# Designing a minibinder against 5-carboxymethyl-2-hydroxymuconate Delta-isomerase

The target was 5-carboxymethyl-2-hydroxymuconate Delta-isomerase from Alphaproteobacteria.

Target sequence: MPHFVIEYSREVENQADMVDIMDVTFQAGLDSGIMNAKDIKVRARPYDFFKLVEDGQTFLHVTVFLLDGRTDEVKENLALLLRERLAEKLPSVSSVSIDICDMNRTAYKKRVLEG

Starting binder sequence: SIKILKQFFYSIPIDKEGVENLLKNKEFKKIIKKVSKATGLEIEPSLEPDDEDDYILDLKILNSKGNKFLTGNVSYDKKKKQAEITIVFHEKKN

Predicted starting complex, target first:
Amino acid sequence: MPHFVIEYSREVENQADMVDIMDVTFQAGLDSGIMNAKDIKVRARPYDFFKLVEDGQTFLHVTVFLLDGRTDEVKENLALLLRERLAEKLPSVSSVSIDICDMNRTAYKKRVLEG
Amino acid sequence: SIKILKQFFYSIPIDKEGVENLLKNKEFKKIIKKVSKATGLEIEPSLEPDDEDDYILDLKILNSKGNKFLTGNVSYDKKKKQAEITIVFHEKKN
């Protein structure tokens, strides 16, 4: 943990390099000061089918999964940092949104190969 | 908007049991004093487990904080047998 899951309308790829968007996302997580680089995982998935109020509108949404135990203030500040940096890189995307979700501390398990 | 005013990085040679008692460690107390002096903030730290070998370092501000705040984390490096401490000083604007 943490996991950053980027979901977006396919057309965003015509306006931005998704490798750069993943890099911006990773760096915002690191700059937040609440996570370690070795634990950050970022992934992106496009949607070919979606519906927004007007044709031609686009979206990008990031769900950030953290283990529970952080305050709402800490989570809000992470979301503000991330939204600001992504919006700067995505000036033509109609909607950029962030949500912070707690993971169950008892149920979350991972295995990391020793490097 | 959130601006990063300063980043602090420290390492303390220590074993895993020592990290569980980090708040009592003399070098850690010196680090908190250094950060307090550099930022003008009076800090009450607390430590909670996070992921394996990682810890939530909460930095409660005891004096008037306005729009400034601190975030932190601690990671235990079992290969180097040291605690790696990150503290970031932020300014939040409307």
């Amino acid at each position: 943990m943490p996991h950053f899951v980027i979901e977006y309308s396919r057309e965003v790829e015509n306006q931005a390099d998704m490798v750069d968007i993943m890099d911006v996302t990773f760096q915002a997580g690191l700059d937040s000061g609440i996570m370690n680089a070795k634990d950050i995982k970022v992934r992106a998935r496009p949607y070919d089918f979606f519906k927004l109020v007007e044709d031609g509108q686009t979206f990008l949404h990031v769900t950030v999964f953290l283990l529970d135990g952080r305050t709402d203030e800490v989570k809000e500040n992470l979301a503000l940092l991330l939204r600001e940096r992504l919006a700067e890189k995505l000036p033509s995307v109609s909607s950029v949104s962030i949500d912070i979700c707690d993971m169950n501390r008892t149920a979350y398990k991972k295995r990391v190969l020793e490097g | 908007s959130i601006k990063i005013l300063k980043q602090f990085f420290y390492s303390i040679p220590i074993d895993k049991e020592g990290v569980e008692n980090l708040l009592k460690n003399k070098e850690f107390k010196k680090i908190i004093k250094k950060v307090s002096k550099a930022t003008g903030l009076e800090i009450e730290p607390s430590l909670e487990p996070d992921d394996e070998d990682d810890y939530i370092l909460d930095l409660k501000i005891l004096n008037s904080k306005g729009n400034k705040f601190l975030t932190g984390n601690v990671s235990y490096d079992k290969k180097k047998k040291q605690a790696e401490i990150t503290i970031v000083f932020h300014e939040k604007k409307n």

All structures and effects on binding described here were computed rather than measured, and they may be mistaken.

## Design 1: D51V/G72S

The binder replacements D51V/G72S were predicted to diminish binding greatly. Binder D51, on strand 2, had formed a salt bridge with target K110, hydrogen-bonded to the backbone of target M1 and rested against target L67. Valine cannot make those polar contacts, which may have outweighed any relief from the nearby negative charge of target D39. However, the variant could not be placed reliably, and G72S may also have contributed. The starting sequence remained the working design.

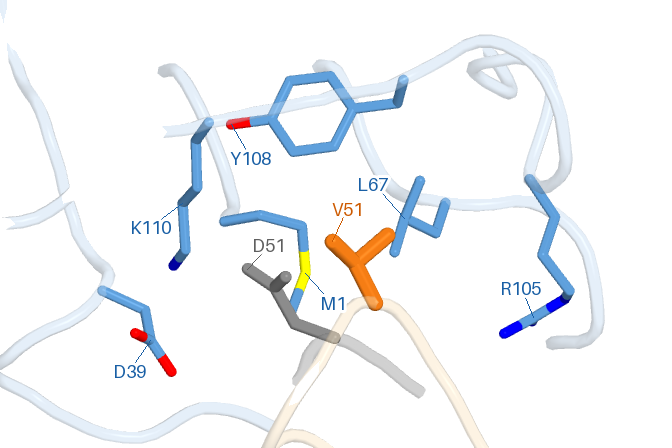
D51V, with the old side chain in gray, the new one in orange, and target residues including M1, D39, L67 and K110 in blue. Each close-up shows one of several predicted models, with close polar atoms joined by dashes; the text follows the consensus of the predictions, so the two can differ.

## Design 2: H90F

H90F left predicted binding essentially unchanged. On strand 5, binder H90 had lain against target S32 and hydrogen-bonded to its backbone. Phenylalanine kept the packing without the bond, and binder N73 lost its hydrogen bond to target G33. Either ring seemed adequate in this setting, and histidine stayed.

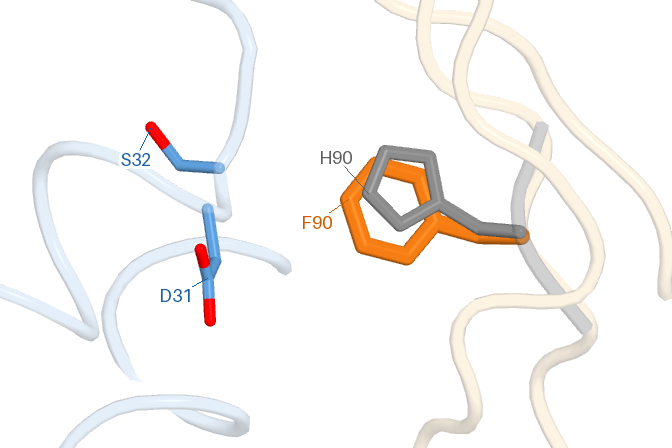
H90F beside target D31 and S32.

## Design 3: I4F/D50P

Together, I4F/D50P were predicted to diminish binding sharply and were discarded. Binder I4, on strand 1, had touched target D31. Binder D50, on strand 2, had formed salt bridges with target R70 and R105, plus a backbone hydrogen bond to the latter. Proline removes both the charge and the backbone NH, and often distorts strands. It was a plausible cause, though no trustworthy complex emerged to confirm this.

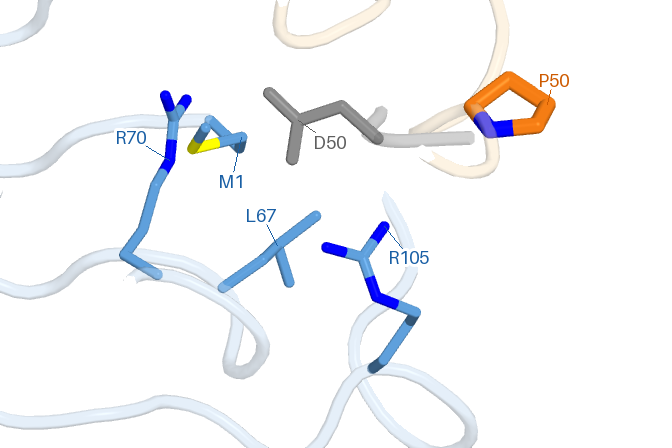
D50P with target M1, L67, R70 and R105.

## Design 4: I2K/F69L

I2K/F69L was predicted to boost binding. In the binder's N-terminal loop, K2 preserved isoleucine's packing against target N77 and L80, adding a hydrogen bond to N77 and a backbone bond to target E84. On strand 4, binder L69 touched target E73 as well as N77, where phenylalanine had met only N77.

Binder T71 also reached target V74, and binder H90 took over from binder K92 in bonding to target N77. Perhaps the smaller leucine let the sheet settle closer to this target helix, but neither replacement was tested alone. Both entered the working design.

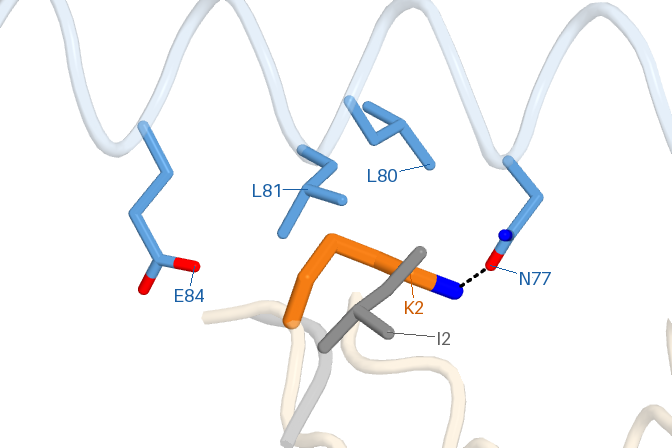
I2K alongside target N77, L80, L81 and E84.

## Design 5: S1A/K78Y/T86Y

With S1A/K78Y/T86Y, binding was predicted to diminish. Alanine lacked the hydroxyl of binder S1 and lost its hydrogen bond to target E84, a possible cause. Binder Y78, in a loop that had only grazed target E114, found no lasting partner, while binder Y86 increased strand 5's contact with target G33. None was kept.

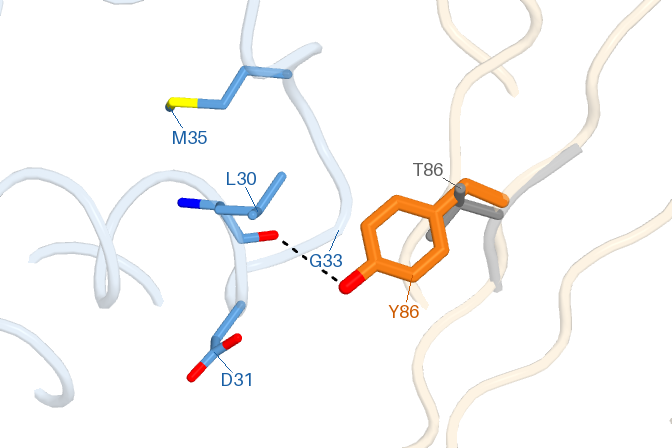
T86Y near target L30, D31, G33 and M35.

## Design 6: I4L/P49E/D54E

The combination I4L/P49E/D54E was predicted to diminish binding severely and was dropped. Binder D54, on strand 3, had paired with target K38 while sitting near the like-charged target D39. Binder I4 had met target D31, and the backbone of binder P49 had bonded to target R105. A longer acid at position 54 might have worsened the repulsion, but without a dependable model of the complex the cause remained open.

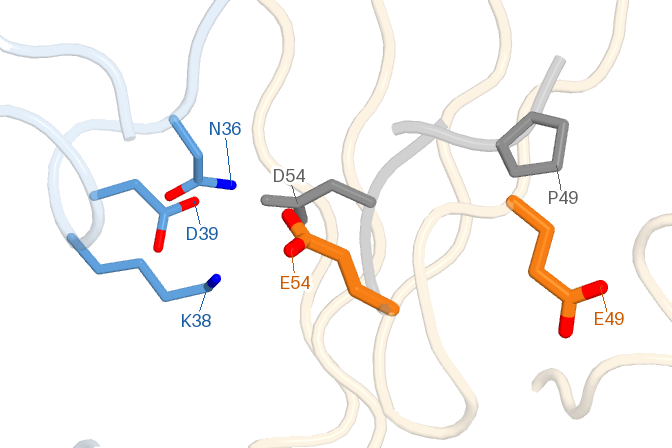
D54E and P49E, overlaid on the working design's pose, with target N36, K38 and D39.

## Design 7: V88I/K92R

V88I/K92R was predicted to diminish binding. Binder I88, on strand 5, touched target D31 in addition to G33, and binder R92, in the C-terminal loop, added a salt bridge with target E76 to the one with E73. Elsewhere, amid other gains, binder D50 lost its bridge to target R70 and binder N73 lost its main-chain pairing with target G33. Those losses may have mattered more than the additions. The working design stood.

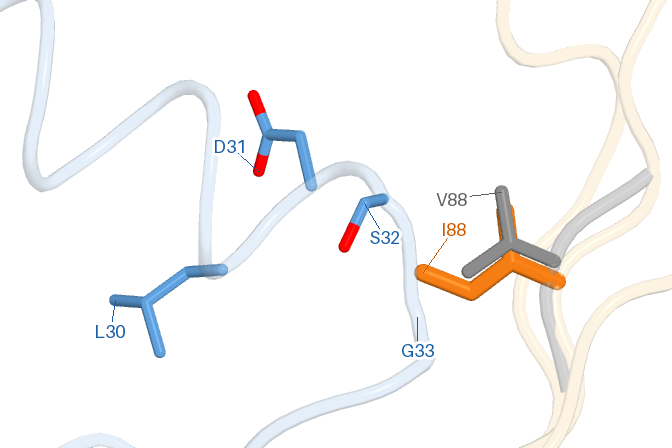
V88I facing target L30, D31, S32 and G33.

## Design 8: D50K/G72A/N73S

The replacements D50K/G72A/N73S were predicted to diminish binding drastically and were set aside. No reliable bound arrangement was found, leaving only the earlier contacts as clues. Lysine at binder position 50 would put a positive charge beside target R70 and R105. On strand 4, alanine could crowd target G33 and I34, while serine might be too short to reproduce asparagine's contacts with them.

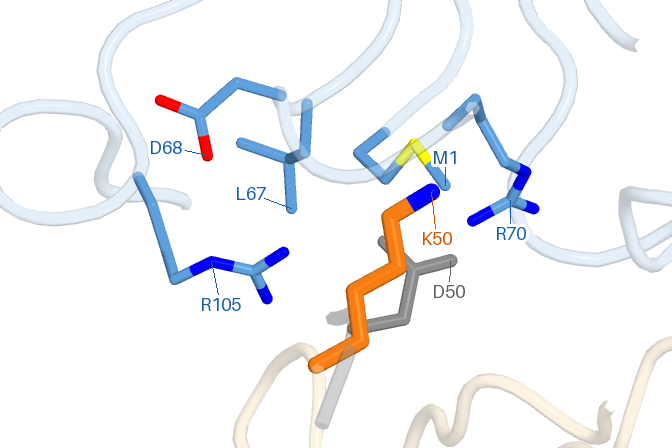
D50K among target residues including D68, R70 and R105.

## Design 9: K2Y/L69N/K92R

For K2Y/L69N/K92R, the prediction was greatly diminished binding. Binder Y2 reached target L81 but gave up the hydrogen bond to target N77. Binder N69 traded leucine's packing for a hydrogen bond to target E73, and binder R92 moved its salt bridge from E73 to target E76. Binder T71 also lost contact with target I34 and V74, suggesting that strand 4 sat less snugly. Nothing was carried forward.

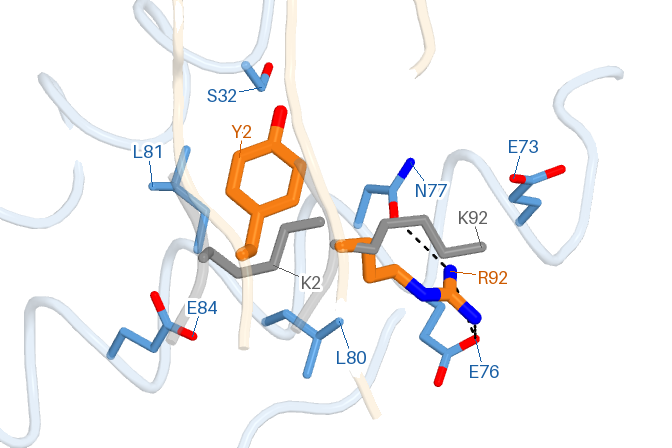
K2Y and K92R with target residues including E73, E76, N77, L80 and L81.

## Design 10: K2Q/D54T/D58E

K2Q/D54T/D58E was predicted to boost binding, and all three joined the working design. Binder Q2 retained the hydrogen bonds to target N77 and E84 and lay against target L80 and L81. Binder T54 surrendered the salt bridge with target K38 but also removed a negative charge beside target D39, possibly a favorable trade. Binder position 58, on strand 3, only brushed target T71 before and after. The individual contributions could not be separated.

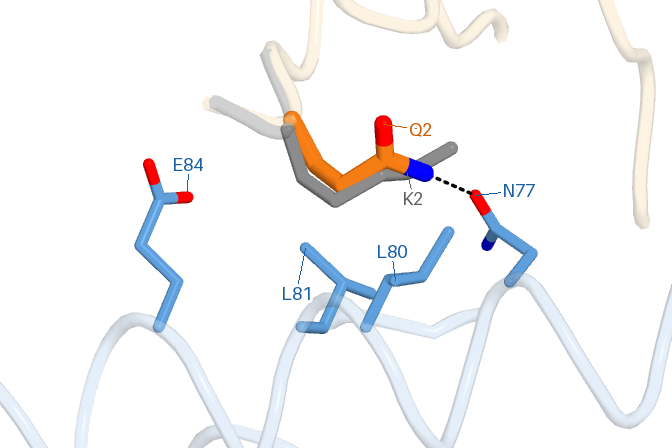
K2Q next to target N77, L80, L81 and E84.

## Design 11: Q2I/L69Y

With Q2I/L69Y, binding was predicted to diminish steeply, so neither was retained. Binder I2 still packed along the target helix, but its side chain could not hydrogen-bond to target N77. Binder Y69 lost leucine's contact with target E73, binder H90 parted from target N77, and binder T71 from target V74. This largely reversed the contact changes of design 4, consistent with a preference for a polar position 2, a nonaromatic position 69, or both.

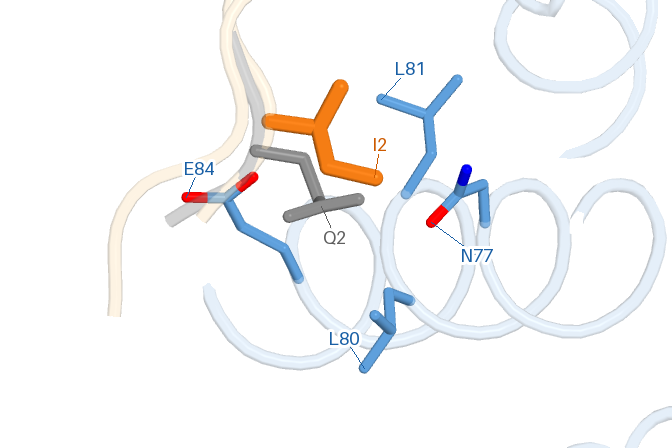
Q2I opposite target N77, L80, L81 and E84.

## Design 12: H90F

H90F, made on the current working design, was predicted to boost binding and was kept. Binder F90 lost histidine's hydrogen bonds to target S32 and N77 but packed against both residues. The backbone of binder G72 gained a bond to target R70, while binder D50 lost its salt bridge to that arginine.

In design 2, the same phenylalanine had reached only target S32. The intervening replacements may have positioned the nonpolar ring to fit between the target's two helices. A replacement's value can thus depend on the sequence around it.

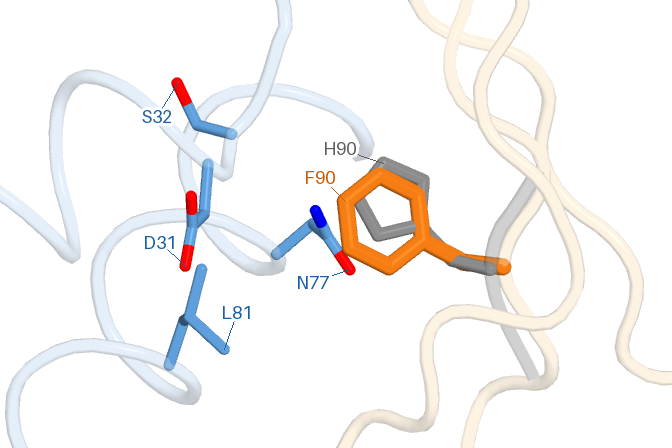
H90F with target D31, S32, N77 and L81.

## Design 13: S1H

S1H made no appreciable difference to predicted binding. Binder S1 had both touched and hydrogen-bonded to target E84, whereas H1 bonded to it through the backbone. Keeping some hydrogen bond there may have sufficed. Serine remained in the working design.

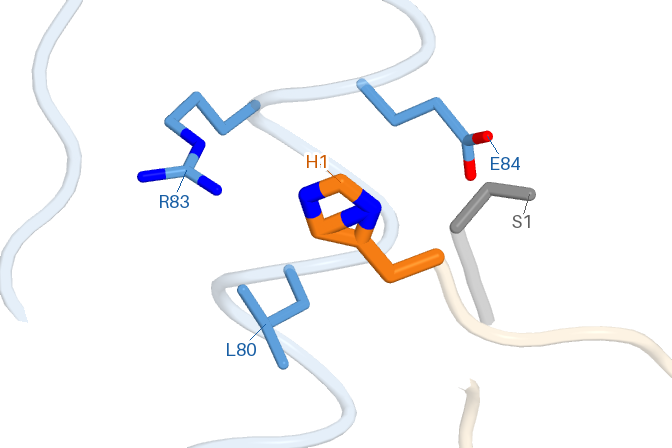
S1H near target L80, R83 and E84.

## Design 14: S1E/L69I/K92R

S1E/L69I/K92R was predicted to diminish binding and was not adopted. Binder E1 gained a salt bridge with target R83, but both other positions let go of target E73: binder I69 touched only target N77, and binder R92 turned to target E76 and L80. Isoleucine branches closer to the backbone than leucine and may have fitted less well. K92R had now appeared in three unfavorable designs, though never alone.

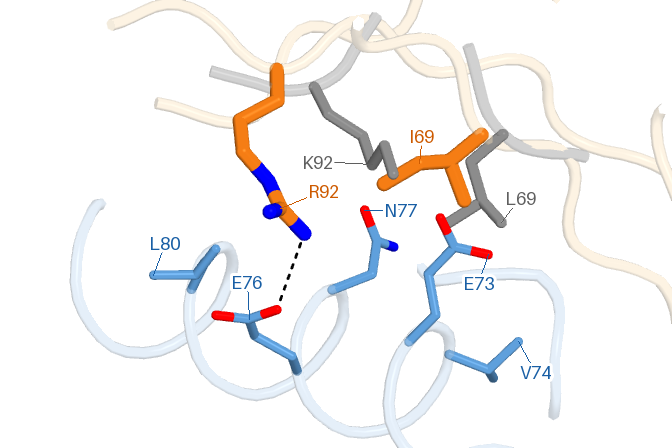
L69I and K92R along target E73, V74, E76, N77 and L80.

## Design 15: Q2R/P49S

Predicted binding held about level with Q2R/P49S. Binder R2 kept the hydrogen bond to target N77 and the packing against target L80, adding a salt bridge with target E76. Binder S49 made a backbone bond to target R105, which proline had only skimmed. Loss of the bond between binder G72 and target R70 may have offset these gains. The working design was unchanged.

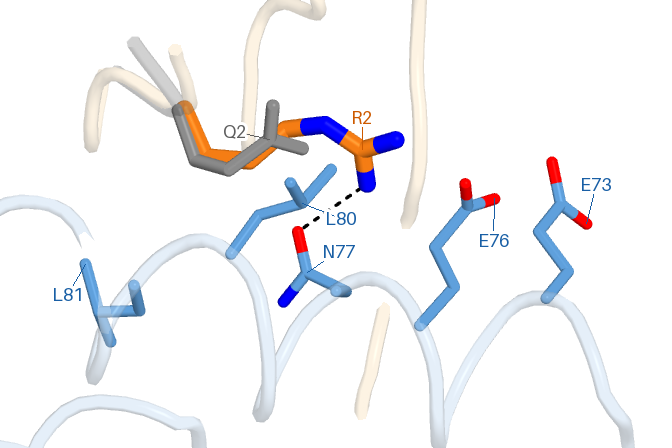
Q2R beside target E73, E76, N77, L80 and L81.

## Design 16: I4M/L69M/N73H

The set I4M/L69M/N73H was predicted to diminish binding and was left behind. Binder M4 still met target D31, and binder M69 added contact with target V74. Binder H73 exchanged asparagine's hydrogen bonds to target G33 and N36 for one to the backbone of target I34. The ring may have matched this target loop less well than the small amide, although the flexible methionines could also have carried a cost.

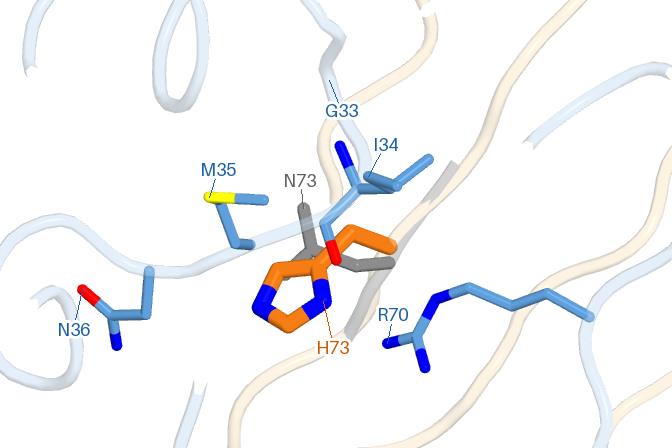
N73H with target G33, I34, M35, N36 and R70.

## Design 17: I4Y/I56T

I4Y/I56T was predicted to diminish binding greatly and was rejected. Binder Y4 stayed against target D31. On strand 3, binder I56 had covered target G69 and R70, but the smaller, polar threonine scarcely reached R70. Binder D51 also lost its packing with target L67. Poorer coverage of this target loop was a reasonable explanation, though the tyrosine could not be excluded.

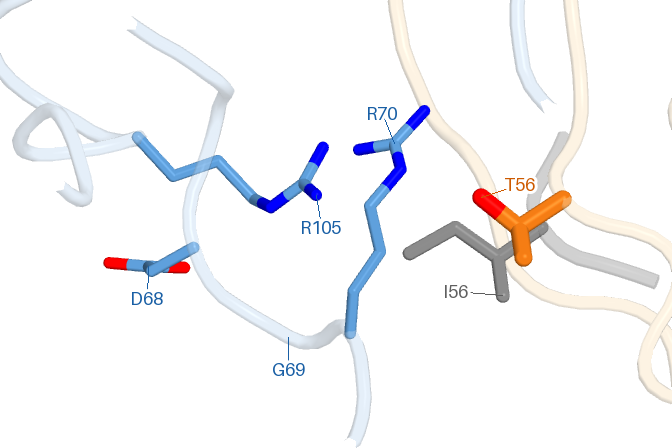
I56T facing target D68, G69, R70 and R105.

## The final design and what the target favors

Design 12 was the best overall. Its replacements relative to the start, I2Q/D54T/D58E/F69L/H90F, were together predicted to boost binding greatly, and its interface was modelled with confidence.

Final binder sequence: SQKILKQFFYSIPIDKEGVENLLKNKEFKKIIKKVSKATGLEIEPSLEPDDEDTYILELKILNSKGNKLLTGNVSYDKKKKQAEITIVFFEKKN

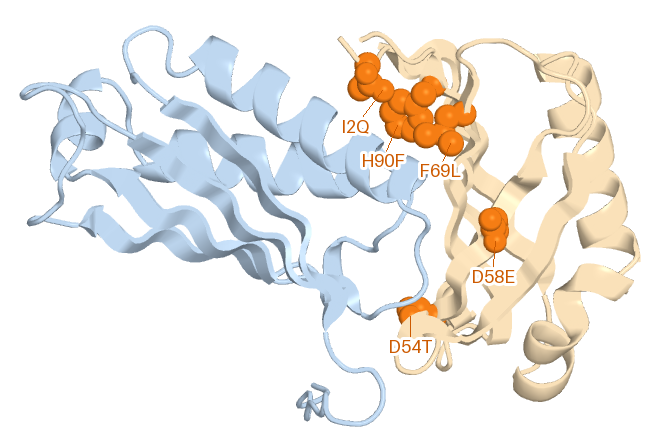
The final complex, with the target in pale blue, the binder in pale orange and side chains that differ from the start as orange spheres.

Along the target helix bearing E73, N77 and L80, the predictions favor a long hydrogen-bonding side chain at binder position 2 (glutamine, lysine or arginine) and leucine at 69. In that setting, they prefer phenylalanine at 90, the only gain traced to a single replacement. Binder S1 and K92 complete this patch by engaging target E84 and E73.

At the target's loops, the predictions favor retaining the binder's acidic D50 and D51 for target R105 and K110, and its hydrophobic I56 for target G69 and R70. Binder I4, T71, G72, N73 and V88 supply compact packing and hydrogen bonds along target D31 to N36. A neutral residue at binder position 54 appears to suit nearby target D39.

On the binder, the predictions argue against removing the acids at 50 and 51, shrinking I56, enlarging G72, or replacing I4, L69, N73 or K92. These cautions all come from combined replacements, so each is tentative. Extra salt bridges did not by themselves guarantee stronger predicted binding.